Side-chain substitutions in a minibinder against a MarR-type protein

Target, an HTH MarR-type domain-containing protein from Streptosporangiales (possibly a single domain of it): MSVDDERDRLIDRIGQIQRELGRFFAESRQQSSPLLDSNLTMRQLKVVLLLSVRGSASGQDLAQHLGVGLGTVTGIVDRLIGHGLVTRREDPSDRRVRRVELTPEGRTLVERISESGIDDFRLLLQRLDTRLLRDLYDVMDRVQAVAAELYEDPPESKVG

Starting binder, 63 residues: MREREREREEEEKKMYQYLEYSVHQAAFFYYPFSGGKTNKEFHKIIIEELLKIIDKLEEKLNE

The two are predicted to dock like this:
């Protein structure tokens, strides 16, 4: 077996393991998944995530970002208000502008979404012995450095 | 009509399963490199990746 054949097999096997781990974690949370349990449409979810990043947005800002008309945004926001995830308020600097922002429940949903994969991964890591954790960290650190070189945007961590 | 509703529900469920898979993949790749921290920057990275994926899924639906 040539070196190129072995490399191709290793690349394929690593990819398979990565996909299987992702599937395992996603499937283990399907009944309690924050994404699935939200019952949001893709546009509704997109608005919730956008508001998480921006803090608040006008209906016009959302319309421009979503590439839809303001009437469509109004419908999306009304549905999200009905879910208890967003609210409207008047812009303090321009009362004709109404801003949309997350409720505490909306912020909690976004936090659960972003953390759901982390919690499962942390539990897995906690089951590994220290030597395996060191090996995994060393490998992943080196992979991250290669990835940074591909984008010519090195990581913020210390070089070397 | 019920068959069409069932088909849409199944397609949307597959899209959400892909998003769930993607959240775990993003966490898998980014969490070790965050120093094991779930800080504000880490949450932002995850959310921005999800937004990109949603944009791509919406493009497929509109084709």
């Amino acid at each position: 077996m040539s070196v190129d054949d072995e490399r191709d097999r290793l690349i394929d096997r690593i990819g398979q393991i990565q996909r299987e781990l992702g599937r395992f974690f996603a499937e283990s949370r399907q009944q309690s998944s924050p994404l699935l349990d939200s019952n949001l449409t893709m546009r509704q979810l997109k608005v919730v995530l956008l508001l998480s990043v921006r803090g608040s947005a006008s209906g016009q800002d959302l319309a421009q970002h979503l590439g839809v008309g303001l009437g469509t945004v109004t419908g999306i926001v009304d549905r999200l208000i009905g879910h208890g995830l967003v609210t409207r308020r008047e812009d303090p600097s321009d009362r004709r502008v109404r801003r949309v922002e997350l409720t505490p429940e909306g912020r909690t949903l976004v936090e659960r979404i972003s953390e759901s994969g982390i919690d499962d991964f942390r539990l897995l890591l906690q089951r590994l012995d220290t030597r395996l954790l060191r090996d995994l960290y060393d490998v992943m650190d080196r992979v991250q450095a290669v990835a940074a070189e591909l984008y010519e945007d090195p990581p913020e961590s210390k070089v070397g | 009509m019920r068959e069409r509703e069932r088909e849409r529900e199944e397609e949307e469920k597959k899209m959400y399963q892909y998003l769930e898979y993607s959240v775990h993949q993003a966490a898998f790749f980014y969490y070790p490199f965050s120093g094991g921290k779930t800080n504000k920057e880490f949450h932002k990275i995850i959310i921005e990746e999800l937004l990109k994926i949603i944009d791509k899924l919406e493009e497929k639906l509109n084709e």

The site is a mostly helical surface of the target. The binder's first helix runs from the target's Leu35, Leu36 and Met42, past Gly22 and Ala26, to Ile118, Phe121 and Met140. Its second helix lies against the target's Ser114, Glu115, Lys46 and Leu49. All structures and effects on binding here are computed, not measured, and may be mistaken.

Each variant is compared with the baseline, the best design up to that point, which is initially the starting binder. Substituted positions always belong to the binder.

The first variant has tyrosine in place of Phe29 and isoleucine in place of Asp55, and its predicted binding is weaker. Tyr29 gains a hydrogen bond to the target's Gln18, which the phenylalanine only grazes. Ile55 still touches the target's Lys46 but cannot keep the aspartate's salt bridge, a loss that may outweigh the new bond. The baseline stands.

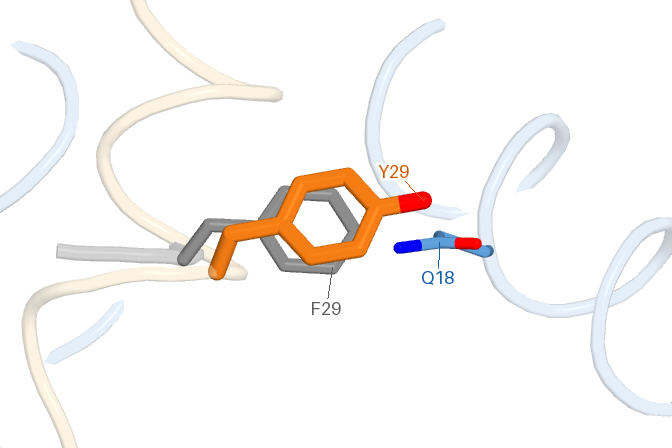
Tyrosine in place of Phe29 beside the target's Gln18, with the old side chain gray, the new one orange and the target blue. Throughout, dashed lines are the polar contacts of just the one model drawn; some don't hold up in repeat predictions, and the text doesn't count them.

Leucine in place of Gln25, with arginine in place of His43, is disfavored by the calculation, and neither is kept. Leu25 makes fuller contact with the target's Gln18. Arg43 turns a hydrogen bond with the target's Glu115 into a salt bridge and reaches Glu111 as well. These look like gains, so the contacts do not explain the result.

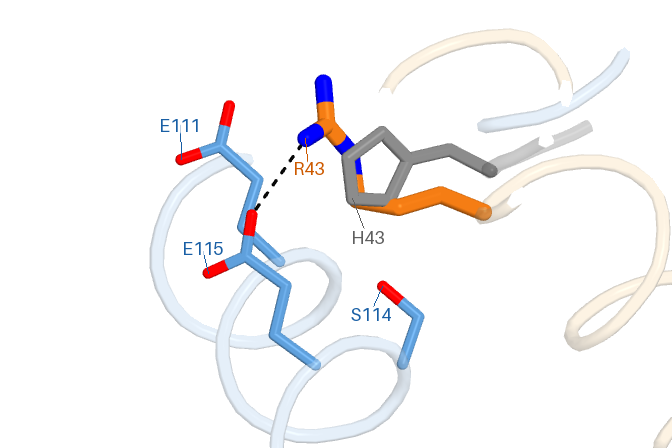
Arginine in place of His43, with the target's Glu111, Ser114 and Glu115.

Leucine in place of Gln17 is predicted to weaken binding and is dropped. The glutamine has no lasting contact, and the leucine merely brushes the target's Ala26 and Leu36. Contacts shift elsewhere, with the binder's Phe28 leaving the target's Leu21 and Pro32 leaving the target's Phe121, so the cost may be indirect.

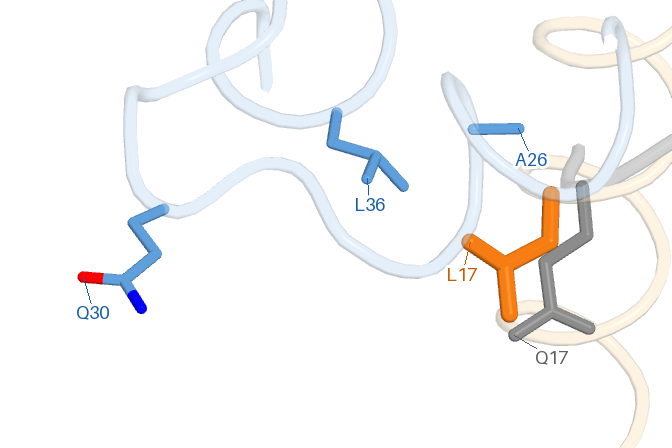
Leucine in place of Gln17, near the target's Ala26, Gln30 and Leu36.

With histidine in place of Tyr31, the modelled interaction gets weaker. The tyrosine lies against the target's Ile118, Phe121 and Arg122 and hydrogen-bonds to the arginine. Histidine keeps only Phe121, probably because its smaller ring cannot span the patch. Tyr31 stays.

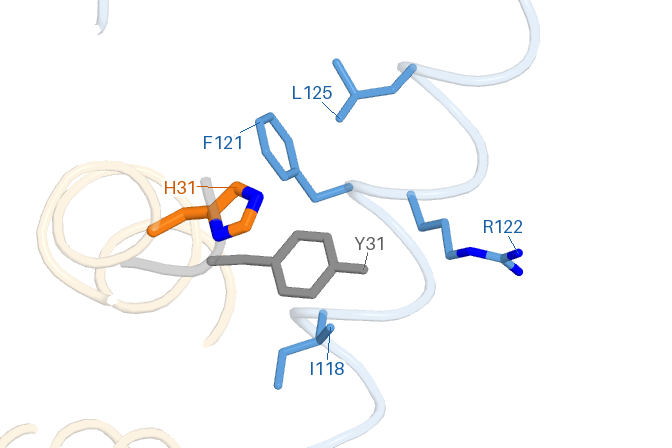
Histidine in place of Tyr31, with the target's Ile118, Phe121, Arg122 and Leu125.

Aspartate in place of Glu20 and leucine in place of His43 together give weaker predicted binding, leaving the baseline unchanged. The shorter acid keeps the hydrogen bond to the target's Ser33 but loses contact with Ala26. Leu43 remains against the target's Ser114 and Glu115 but cannot hydrogen-bond to the glutamate. Either loss could contribute.

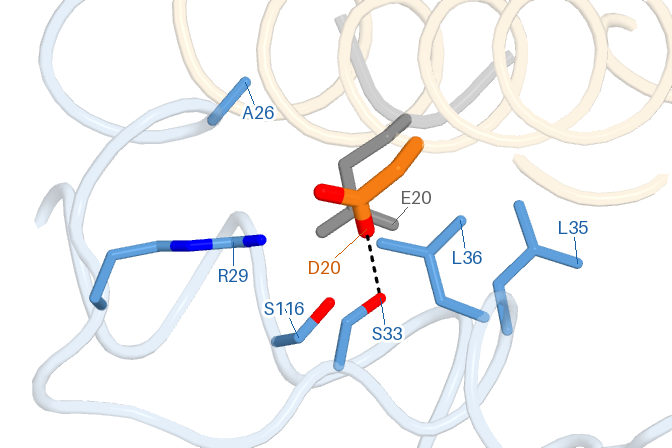
Aspartate in place of Glu20, with the target's Ala26, Ser33 and neighboring residues.

A variant with leucine in place of Ile47 and tryptophan in place of Glu58 is strongly disfavored by the calculation and is discarded. In the baseline, Ile47 sits among the target's Leu49, Val53 and Val110, while Glu58 forms a salt bridge with the target's Lys46. The variant cannot be placed reliably on the target, so its contacts are unknown. Tryptophan removes a charge and adds bulk, but the altered branching at position 47 could also matter.

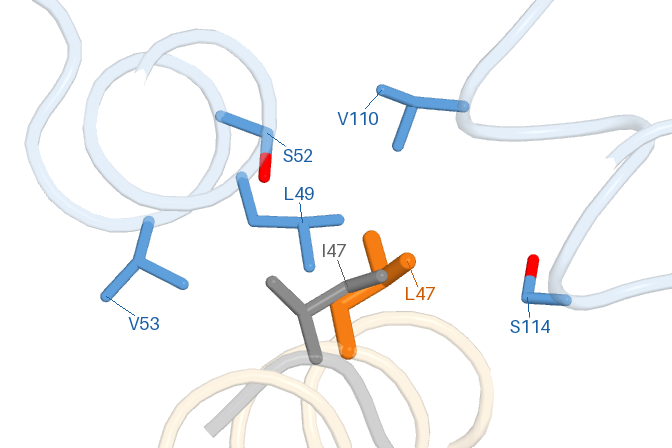
Leucine in place of Ile47, with the target's Leu49, Val53 and Val110.

Phenylalanine in place of Tyr16 is predicted to strengthen binding. The tyrosine touches the target's Leu35, Leu36 and Met42 and hydrogen-bonds to the backbone of Leu40 and Thr41. Phenylalanine gives up those bonds, keeps the nonpolar contacts, and settles against the target's Thr41 and Leu45 too. This largely hydrophobic pocket seems to suit a plain ring better than one with a hydroxyl, which is costly to strip of water. Phe16 enters the baseline.

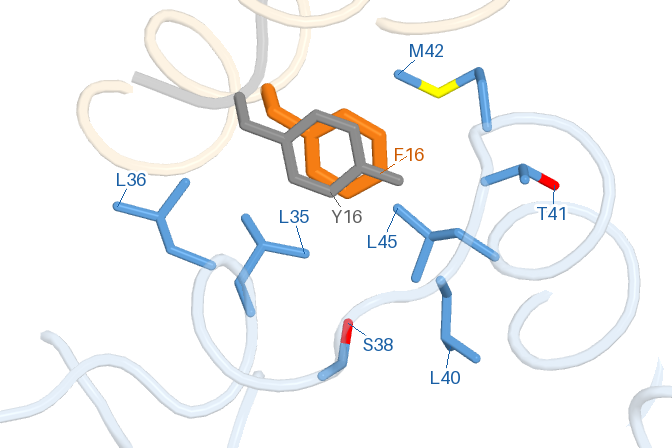
Phenylalanine in place of Tyr16, among the target's Leu35, Leu36, Thr41, Met42 and Leu45.

The modelled interaction gets stronger with isoleucine in place of Tyr21 and glutamate in place of Gln25. Where the tyrosine meets only the target's Gly22, isoleucine also fits against Arg19, Arg23 and Ala26. Gln25 hardly reaches the target, whereas Glu25 touches its Gln18 and forms a salt bridge with Arg19. Closer fit and charge pairing may both help, though their shares cannot be separated. Both are carried forward.

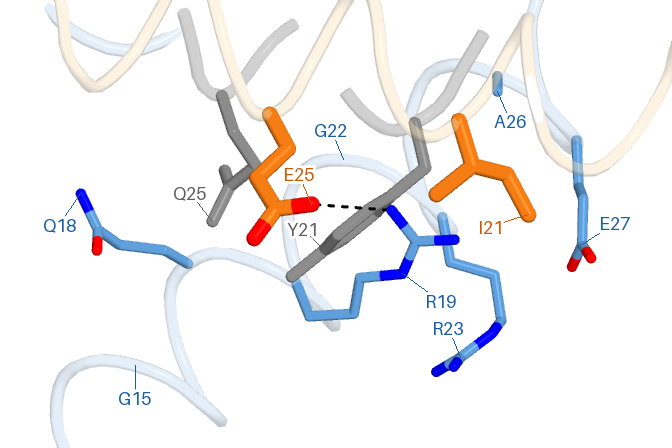
Isoleucine in place of Tyr21 and glutamate in place of Gln25, with the target's Gln18, Arg19, Gly22, Arg23 and Ala26.

Tyrosine in place of Glu20, combined with lysine in place of Ala27, makes predicted binding weaker. Tyr20 covers more of the target, including Gln30 and Leu35, but trades the hydrogen bond to Ser33 for one to the Ala26 backbone. Lys27 leaves the alanine's contact with the target's Gly117 and bonds to the backbone of Ile113, Ser114 and Ser116. The binder's Glu12 and Leu19 lose the target's Met42, hinting that the larger side chains shift the helix. Neither is retained.

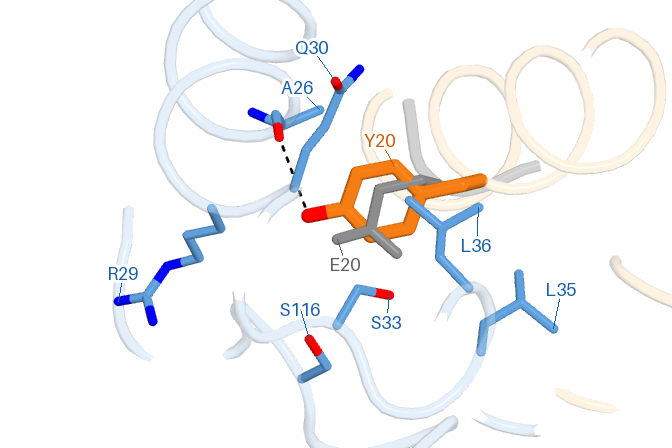
Tyrosine in place of Glu20, with the target's Ala26, Gln30, Ser33, Leu35 and Leu36.

Glycine in place of Asn62 leaves predicted binding about the same. Neither residue has a persistent contact with the target from this position at the binder's tail, which probably explains the indifference. The baseline keeps Asn62.

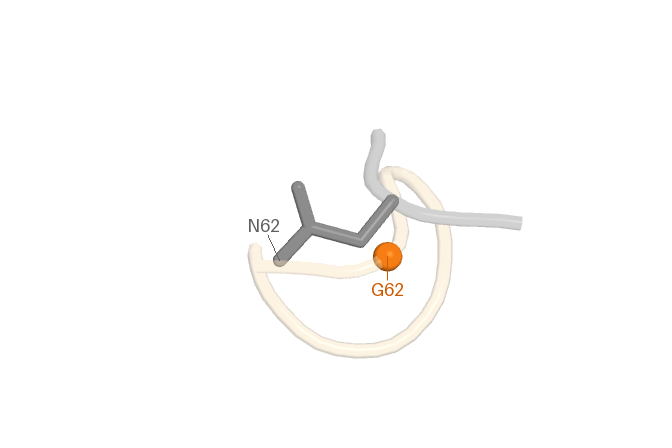
Glycine in place of Asn62, with no target residue close enough to show.

The calculation disfavors alanine in place of Pro32 with phenylalanine in place of Ile46, and both are set aside. Proline touches the target's Phe121 and Met140, but alanine reaches only the methionine. Phe46 meets the target's Ser114, as the isoleucine does, and finds no new partner. Thinner coverage of Phe121 is one plausible cause.

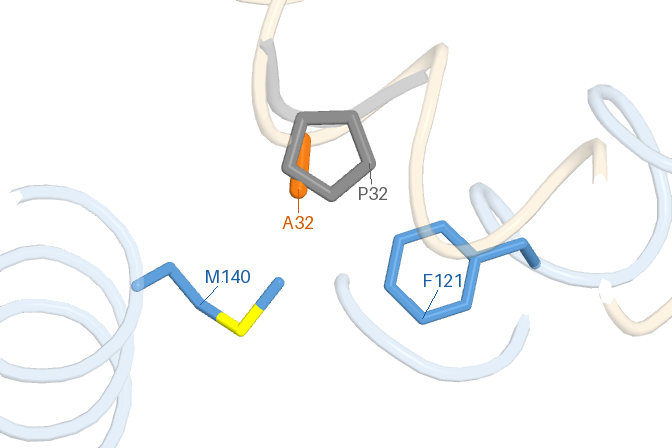
Alanine in place of Pro32, with the target's Phe121 and Met140.

Lysine in place of both Ile21 and His43 is predicted to weaken binding, so the baseline holds. Lys43 forms salt bridges with the target's Glu111 and Glu115. Lys21, however, keeps only the target's Ala26, losing Arg19, Gly22 and Arg23. A positive side chain is likely a poor neighbor for those arginines, although this pairing does not isolate it.

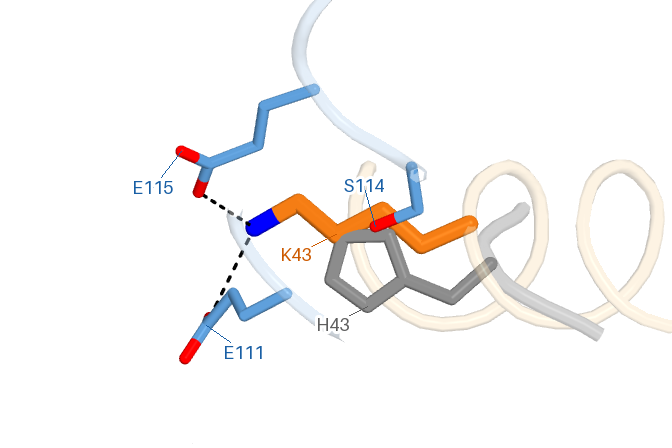
Lysine in place of His43, with the target's Glu111, Ser114 and Glu115.

Predicted binding is weaker with arginine in place of Glu20 and valine in place of Phe28, and the pair is not adopted. Arg20 bonds to the backbone of the target's Ala26 and loses the link to Ser33. Phe28 spans the target's Leu21, Phe25 and Phe121, while the smaller valine touches only Phe121, probably leaving hydrophobic space unfilled.

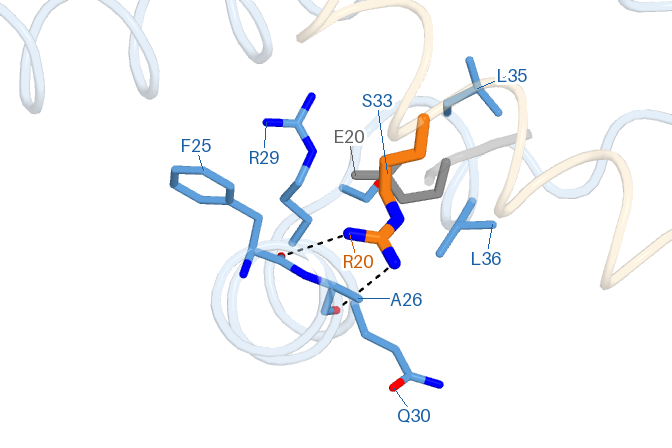
Arginine in place of Glu20, with the target's Ala26, Ser33, Leu36 and nearby residues.

Aspartate in place of Phe28 and leucine in place of Pro32 make the modelled interaction weaker, and this variant is dropped. Leu32 preserves the proline's contacts with the target's Phe121 and Met140. Asp28 loses the target's Leu21 and Phe25 and puts a charge beside Phe121, making it the likelier source of the penalty.

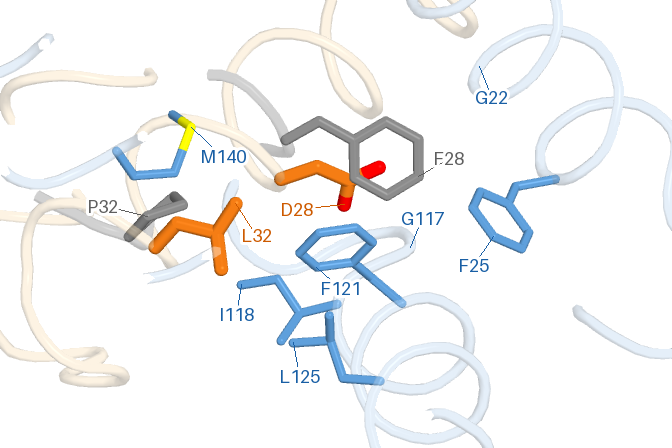
Aspartate in place of Phe28 and leucine in place of Pro32, with the target's Phe25, Phe121, Leu125 and Met140.

With asparagine in place of His43, predicted binding is essentially unchanged, and histidine stays. Asparagine gives up the target's Glu111 and Glu115 but hydrogen-bonds to Ser114. The histidine's bond to Glu115 therefore appears replaceable, at least by another neutral polar contact.

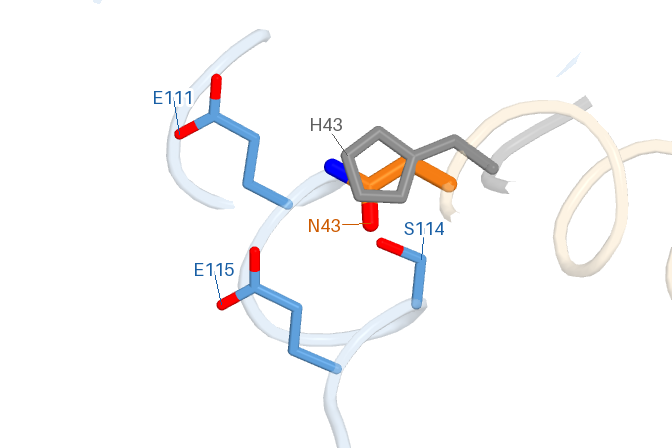
Asparagine in place of His43, with the target's Glu111, Ser114 and Glu115.

Glutamine in place of Val23, together with leucine in place of Pro32, is favored by the calculation. Gln23 keeps the valine's contacts with the target's Ile113 and Ser116 and adds hydrogen bonds to the backbone of Ile113, Ser114 and Ser116, which valine's side chain cannot make. Leu32 holds the target's Phe121 and Met140 and now extends to Leu125. Neither is tested alone, but leucine's earlier showing beside Asp28 suggests that it cannot make up for losing Phe28. Both join the baseline.

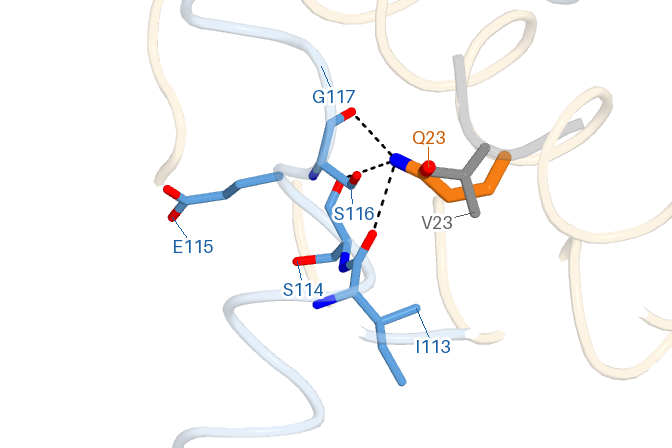
Glutamine in place of Val23, beside the target's stretch from Ile113 to Gly117.

Isoleucine in place of Leu51 makes no appreciable difference to predicted binding. Both isomers rest against the target's Leu49 and Leu50, so this patch seems to accept either shape. Leu51 is retained.

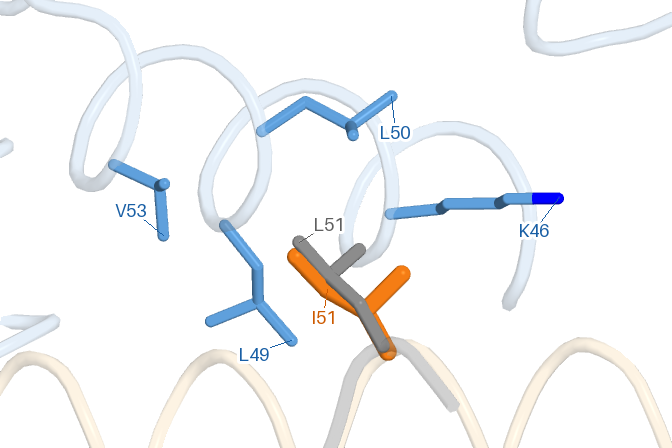
Isoleucine in place of Leu51, with the target's Lys46, Leu49, Leu50 and Val53.

Asparagine in place of Tyr31 is predicted to weaken binding greatly and is rejected. Like histidine before it, asparagine keeps the target's Phe121 but loses Ile118 and Arg122, including the hydrogen bond. The binder's Ala27 also parts from the target's Ile118. Both results suggest that this position needs tyrosine's reach and broad ring.

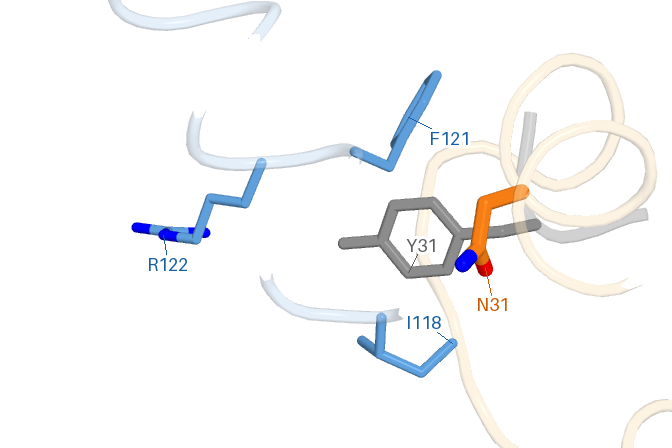
Asparagine in place of Tyr31, with the target's Ile118, Phe121 and Arg122.

With alanine in place of Glu20 and arginine in place of Asn39, the modelled interaction gets much weaker. Alanine loses the hydrogen bond to the target's Ser33 and the contact with Leu36, and only skims Ala26. Asn39 has no stable partner, while Arg39 pairs with the target's Glu115 but approaches its like-charged Arg122. The binder's Gln23 also loses its bonds to the target's Ser114 and Ser116. Lost contacts and repulsion may both contribute, and the baseline is kept.

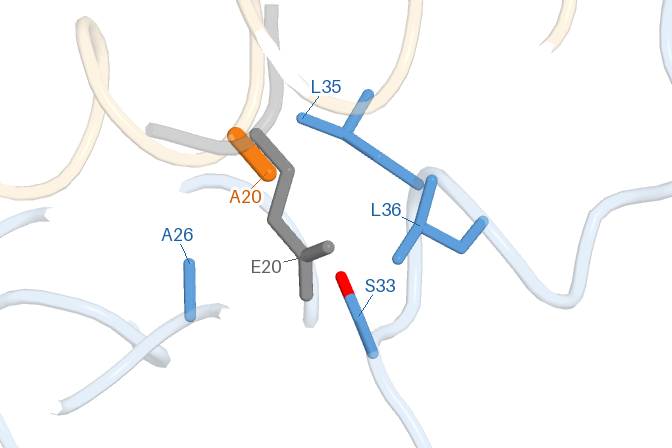
Alanine in place of Glu20, with the target's Ala26, Ser33, Leu35 and Leu36.

The best design overall carries Phe16, Ile21, Gln23, Glu25 and Leu32. Its predicted binding is far stronger than that of the starting binder, and its interface is modelled with confidence.

Final binder: MREREREREEEEKKMFQYLEISQHEAAFFYYLFSGGKTNKEFHKIIIEELLKIIDKLEEKLNE

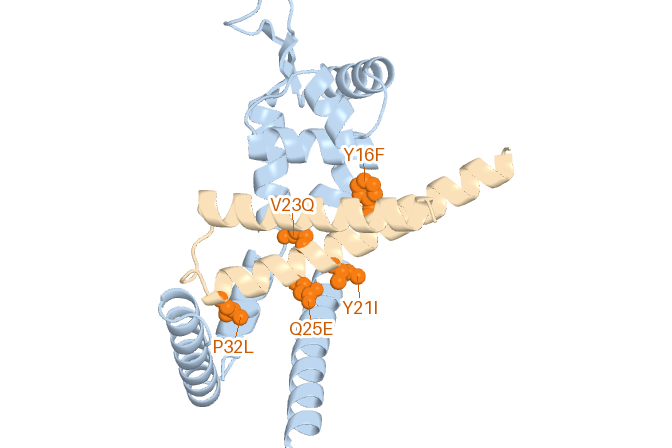
The final complex, with the target pale blue, the binder pale orange and the side chains that differ from the start as orange spheres.

Against this target, the predictions favor well-filled hydrophobic patches along the binder's first helix. The clearest evidence, from single substitutions, is for phenylalanine at position 16, by the target's Leu35, Met42 and Leu45, and tyrosine at 31, across the target's Ile118, Phe121 and Arg122. Paired substitutions support a large aromatic at 28 and leucine at 32 around the target's Phe121, and isoleucine at 21 against the target's Arg19 and Arg23.

The favored polar residues each have a specific partner on the target: glutamine at 23 for the backbone near Ile113, glutamate at 25 for Arg19, and glutamate at 20 for Ser33. On the second helix, the predictions support keeping Ile47 and an aliphatic residue at 51 against the target's Leu49, with Asp55 and Glu58 facing its Lys46. Apart from position 51, all of this rests on combined changes. Position 43 tolerates histidine or asparagine, and position 62 tolerates glycine.

The calculation disfavors small polar replacements for Tyr31 and leucine at 17. Less certainly, it disfavors shrinking or charging position 28, removing the acids near the target's Lys46, and placing positive charges beside the target's arginines. A new salt bridge is not enough in itself, since the variants that add one to the target's Glu115 all have weaker predicted binding.